# A nanobody against an Hpt domain-containing protein from Massilia

Target, an Hpt domain-containing protein from unclassified Massilia: MSAPDLQGKVDLMAKLFRGRLPVRFEKMNEALAACQAGAADPQAGLTELHRLLHSLAGAAGTFGLDGLGQQAKEIEHQVAALLANGQHSDADLARIGQALHTLQSKN

Starting nanobody, numbered sequentially: QVQLQESGGGLVQAGGSLRLSCAASGSTIRNKVIGWYRQAPGKQRELVAVIEGTFTVYADSVKGRFTISRDNAKNTVYLQMDSLRPEDTAVYYCNAKLYLDSPPDYWGQGTQVTVSS

Here is the predicted structure of the unmutated complex.
Amino acid sequence: MSAPDLQGKVDLMAKLFRGRLPVRFEKMNEALAACQAGAADPQAGLTELHRLLHSLAGAAGTFGLDGLGQQAKEIEHQVAALLANGQHSDADLARIGQALHTLQSKN
Amino acid sequence: QVQLQESGGGLVQAGGSLRLSCAASGSTIRNKVIGWYRQAPGKQRELVAVIEGTFTVYADSVKGRFTISRDNAKNTVYLQMDSLRPEDTAVYYCNAKLYLDSPPDYWGQGTQVTVSS
């Protein structure tokens, strides 16, 4: 059992983390939009989306939101695979977009 | 590297008010998580208030009595403490994190608050 002061800190930081989730999701949606057809640099959009998902997975784990963290990590791996391929299709982006939407609706 | 300096502590009667300041230098606090902690003699340090952007969170023991705020132009975070009680007696520290999940924390040296009955 954690000491009461340590548990209180974790609870407060988790509340802060949850309150900021909409800001994180907004930035992910912006990064995904930057990957779409006609964008100036779709690979930069994917790189930013990967960074945001990696950060979300780490932070969620730190604050005891393991479900959110695992879901973010799964999407991160899908984006990393597209980056490793050096190319992506509209179908790939639709799949990532649906996964992000599902992540956001559950949180 | 962020350097933090607390000020505004002192001796105050129960029911009184104090405003603590945490002046930052070396980097802006605009995008940082800033928290106020306190440590009473013989107790562990506890988080009492935290701010990031427009979001604030308070420990139950101070909710409604303490207000955390910041002035980005002055690179300073404040803790307004109203309706002070003897149990609020502690050394108060400010803390800055660059990111919510960032390992490096930056701490000030603390300022003593003593609330007499």

All structures and outcomes here are computed predictions, not measurements.

## CDR3 and CDR2 at the target's helices

The nanobody mutation Asp101Phe, in CDR3, is predicted to weaken binding greatly. Asp101 rests against target Ala59, whereas the mutant cannot be placed with confidence. A bulky ring may be a poor substitute for a small, charged group here.

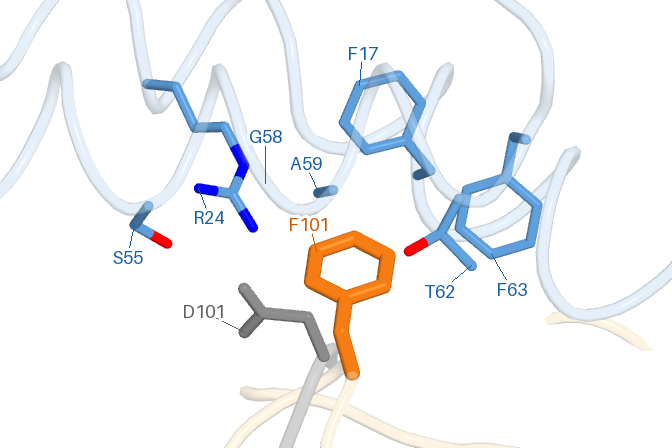
Asp101Phe, with the old side chain gray, the new one orange and target residues, including Ala59, Thr62 and Phe63, blue. Only one of the repeated predictions is pictured each time, with dashes for its possible hydrogen bonds; the text goes by what most predictions agree on, which may be fewer bonds.

Leu100Glu with Asp101Glu ranks worse than the parent, the best design so far. Binder Leu100 lies against target Leu16, Phe17 and Phe63. The mutant's pose is uncertain, but a charge on this hydrophobic patch is probably costly, and the longer acid at 101 may also contribute.

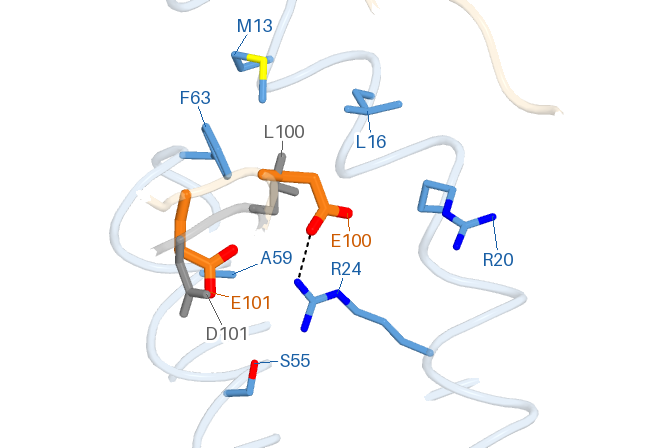
Leu100Glu and Asp101Glu, with target Leu16, Ala59 and Phe63.

Phe55Asn in CDR2 and Lys97Arg in CDR3 are together predicted to impair binding severely. Phe55 covers target Leu16, Gly19 and Arg20, while Lys97 only grazes target Met13. No reliable pose emerges; loss of the ring is the likelier cause, although the two effects cannot be separated.

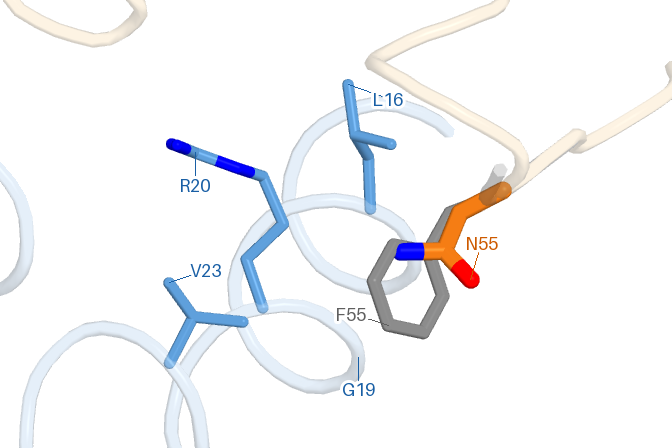
Phe55Asn laid onto the parent's pose, with target Leu16, Gly19 and Arg20.

The Asp101Leu design is predicted to bind worse. Its placement is too uncertain to show what becomes of the contact with target Ala59. Leucine costs less than phenylalanine, but both results suggest that this position prefers aspartate to hydrophobic bulk.

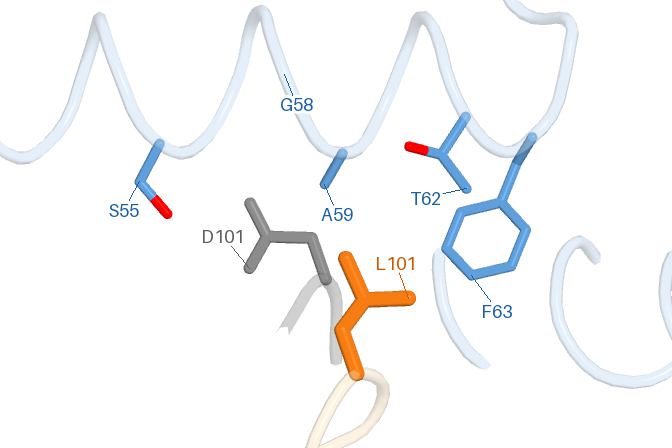
Asp101Leu beside target Ala59, Thr62 and Phe63.

Leu100Ile is predicted to improve binding, and this design becomes the parent. Isoleucine keeps the contacts with target Leu16, Phe17 and Phe63 and adds Met13. Branching closer to the backbone apparently fits the patch better while preserving hydrophobic character.

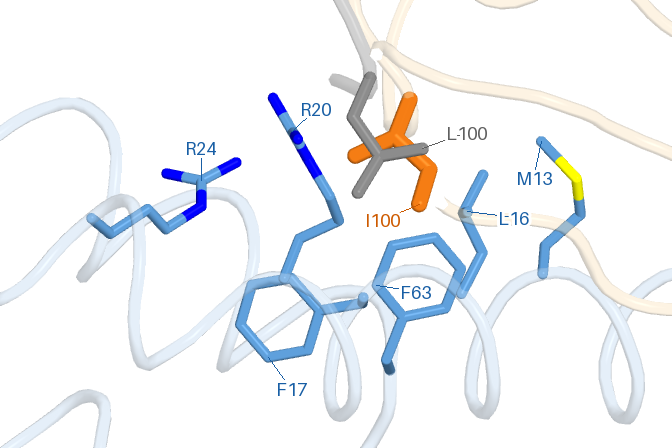
Leu100Ile among target Met13, Leu16, Phe17 and Phe63.

## CDR2 and the helix around target Leu16

Combining Glu52Asn with Lys97Asp ranks far worse. In the parent, Glu52 touches target Leu16 and forms a salt bridge with Arg20, and Lys97 now sits against target Met13. Neutral asparagine cannot form that bridge, but without a dependable pose, the charge reversal at 97 is also a possible cause.

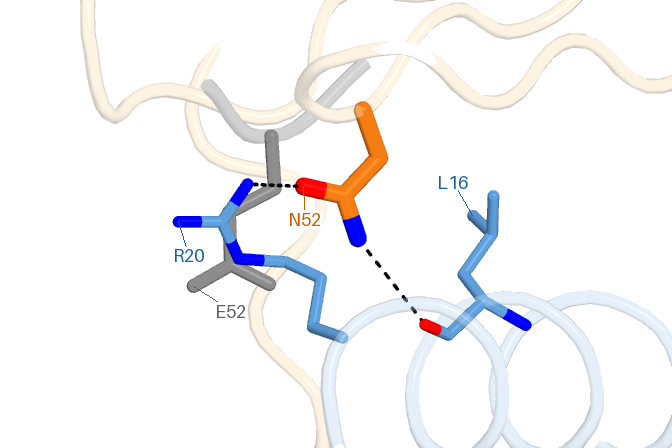
Glu52Asn with target Leu16 and Arg20.

Phe55Val alone is predicted to weaken binding sharply, and it leaves the complex ill defined. Target Gly19 has no side chain, so the ring of binder Phe55 can approach the helix closely while touching Leu16 and Arg20. Valine, though hydrophobic, is probably too short to span this surface.

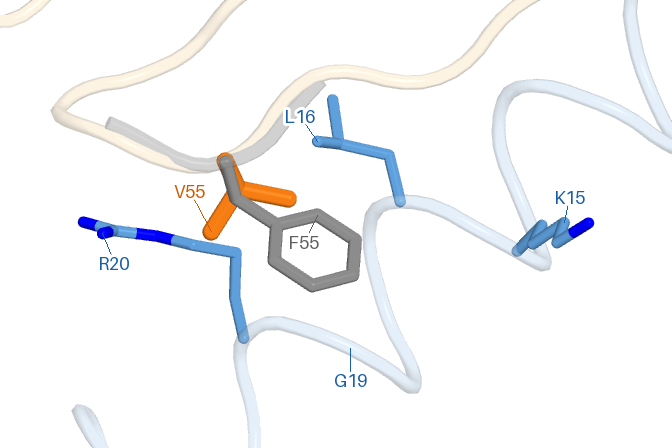
Phe55Val superimposed on the parent's pose, with target Leu16, Gly19 and Arg20.

With Phe55Met and Lys97Gln, the nanobody is predicted to bind worse. Methionine still reaches target Leu16, Gly19 and Arg20, but Gln97 leaves target Met13 and only brushes Lys9. The pose shifts, and target Lys15 gains a backbone hydrogen bond with binder Tyr58 and a salt bridge with binder Asp60. Meanwhile, binder Leu47 and Val50 lose target Met13, and Val50 also loses Leu16. The new polar contacts seem not to repay the lost hydrophobic packing.

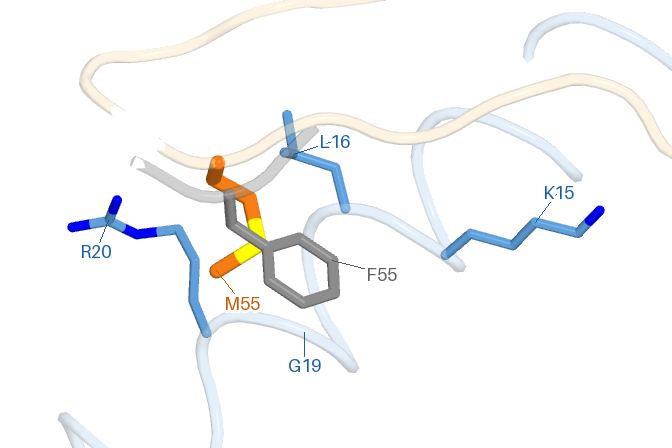
Phe55Met with target Lys15, Leu16, Gly19 and Arg20.

Phe55Tyr with Val57Ala ranks far worse and yields no trustworthy pose. Binder Val57 nestles against target Leu12, Lys15 and Leu16, a surface that alanine would cover less fully. Tyrosine keeps the ring at 55 but adds a hydroxyl that needs water or a partner. Either change could be responsible.

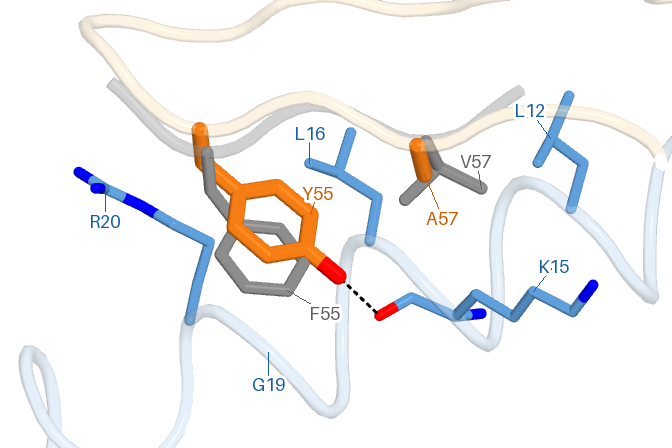
Phe55Tyr and Val57Ala along target Leu12, Lys15, Leu16 and Arg20.

The pair Val50Thr and Ala59Pro is predicted to impair binding greatly. Binder Val50 meets target Met13 and Leu16, while binder Ala59 hardly reaches target Leu12. The new arrangement is unresolved, but threonine may bring a hydroxyl into a nonpolar contact, and proline may strain the backbone.

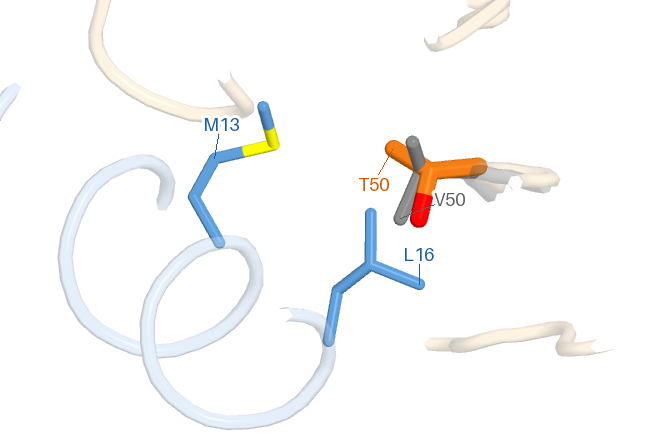
Val50Thr laid onto the parent's pose, with target Met13 and Leu16.

A design carrying Val57Tyr and Asp105Ser is predicted to bind much worse and has no clear placement. Asp105 makes no lasting target contact, so suspicion falls on tyrosine crowding the space that valine fills beside target Leu12, Lys15 and Leu16. An indirect effect through CDR3 remains possible.

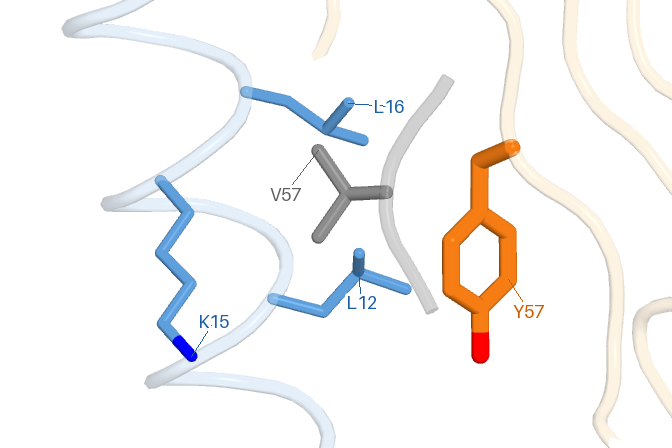
Val57Tyr with target Leu12, Lys15 and Leu16.

## Binder positions 55, 100 and 101

Phe55Tyr paired with Asp101Arg ranks far worse, with no well-defined complex. In this parent, Asp101 touches target Ala59, Thr62 and Phe63, and arginine would bring both greater length and opposite charge there. The hydroxyl at 55 may also disturb the ring's fit near target Gly19, although no design tests it alone.

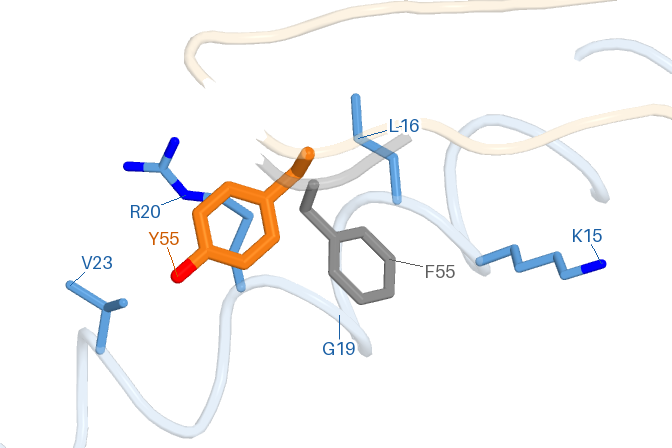
Phe55Tyr with target Leu16, Gly19, Arg20 and Val23.

Ile100Val leaves predicted binding about the same, so the parent keeps isoleucine. Valine reaches the same target residues: Met13, Leu16, Phe17 and Phe63. Both side chains branch at the beta carbon, which suggests that this shape matters more than isoleucine's extra carbon.

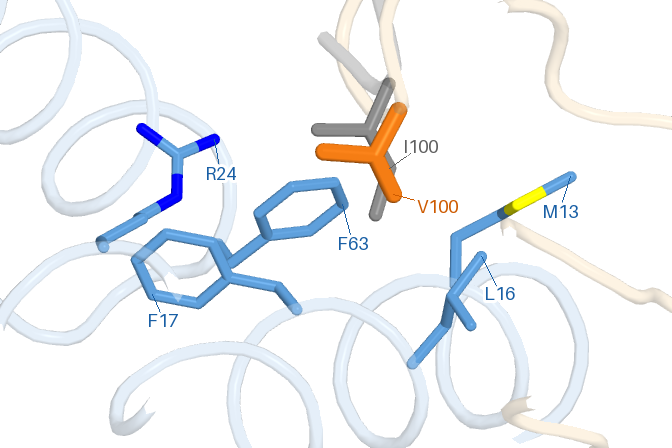
Ile100Val among target Met13, Leu16, Phe17 and Phe63.

Together, Phe55Lys and Asp101Ala are predicted to weaken binding greatly. The mutant's contacts are uncertain, but lysine would replace the ring with a positive charge near target Arg20. Alanine would also offer less surface to target Ala59, Thr62 and Phe63.

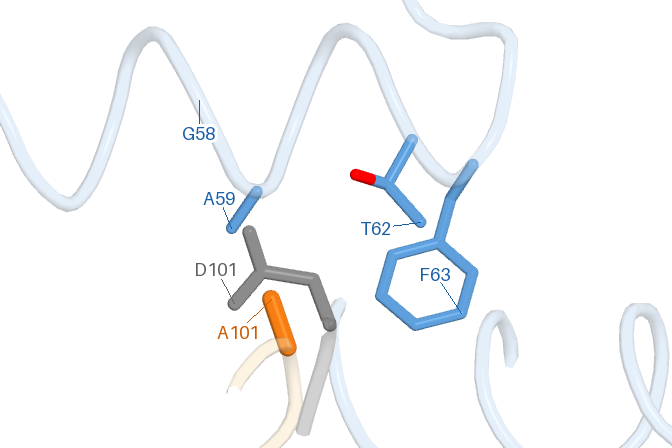
Asp101Ala beside target Ala59, Thr62 and Phe63.

Phe55Leu with Asp101Ile ranks far worse and cannot be positioned reliably. Leucine lacks the flat face that phenylalanine offers around target Gly19, and isoleucine puts hydrophobic bulk in place of the acid near target Ala59. The earlier single mutations suggest that both could contribute.

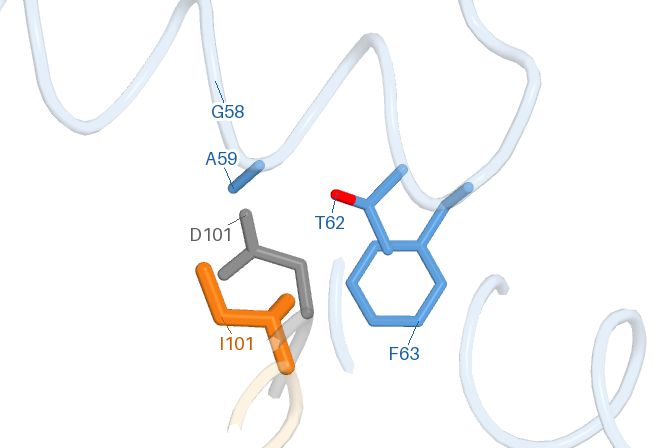
Asp101Ile with target Gly58, Ala59, Thr62 and Phe63.

## Neighbouring positions in CDR2 and CDR3

Glu52Pro and Asp105Gly are jointly predicted to impair binding severely, leaving no credible pose. Proline removes the acid that pairs with target Arg20 and may distort CDR2. Asp105 has no stable partner on the target, but glycine there could loosen CDR3.

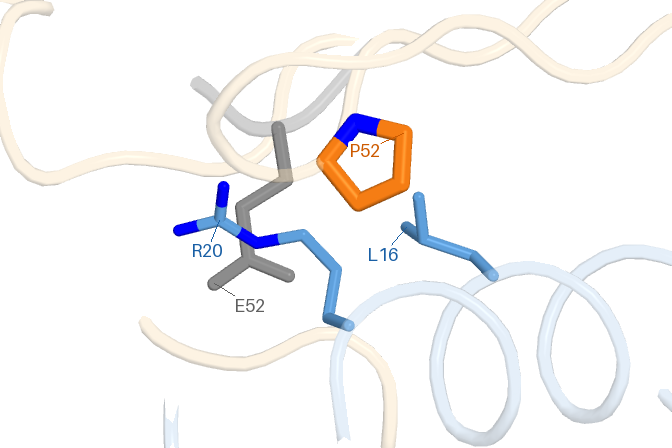
Glu52Pro overlaid on the parent's pose, with target Leu16 and Arg20.

Thr54Asp with Pro104Val is predicted to strengthen binding greatly, and both mutations are kept. The contacts do not explain the gain. Residue 54 only skims target Arg20 before and after, residue 104 has no persistent target contact in either form, and binder Asp101 loses its contact with target Phe63. Aspartate might attract Arg20 at a distance, or valine might let CDR3 settle differently, but neither mutation is tested alone.

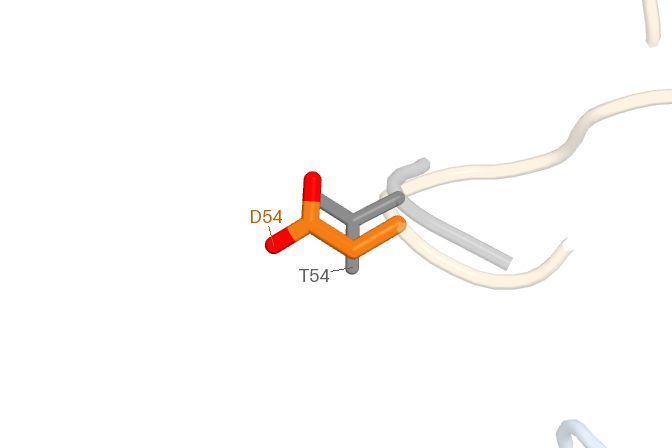
Thr54Asp, with no target residue close enough to be drawn.

## The interface as a whole

The best design carries Thr54Asp, Leu100Ile and Pro104Val and is predicted to bind far better than the starting nanobody.

Its sequence: QVQLQESGGGLVQAGGSLRLSCAASGSTIRNKVIGWYRQAPGKQRELVAVIEGDFTVYADSVKGRFTISRDNAKNTVYLQMDSLRPEDTAVYYCNAKLYIDSPVDYWGQGTQVTVSS

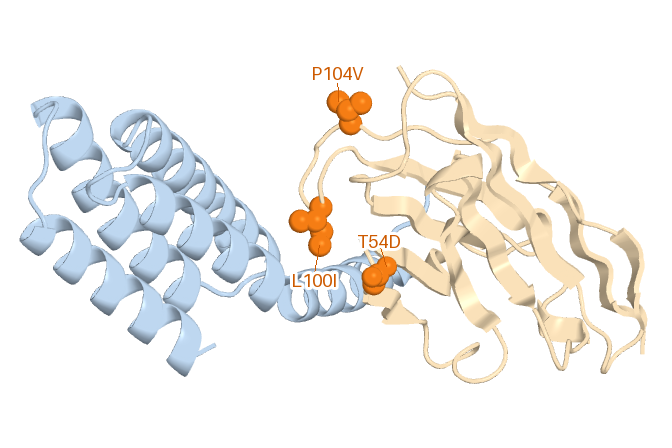
The final complex, with the target pale blue, the binder pale orange and the side chains of Thr54Asp, Leu100Ile and Pro104Val as orange spheres.

The predictions favor a binder that covers the hydrophobic surface of target Leu12, Met13, Leu16, Phe17 and Phe63 with closely fitting aliphatic side chains. Framework Leu47, CDR2 Val50 and Val57, and isoleucine or valine at CDR3 position 100 do this work. Beside them, the favored designs keep phenylalanine at 55 over target Gly19, glutamate at 52 paired with target Arg20, and aspartate at 101 against target Ala59 and Thr62. They also retain Lys97 against target Met13, despite the like charge of nearby target Lys9. Binder Asp54 and Val104 are favored as a pair, although they make little direct contact.

The clearest changes to avoid are shrinking the ring at 55 to a small side chain and putting hydrophobic bulk at 101. Paired mutations argue, less directly, against charge at 100, polarity at 50, resizing Val57, replacing Lys97 and giving up the salt bridge at 52.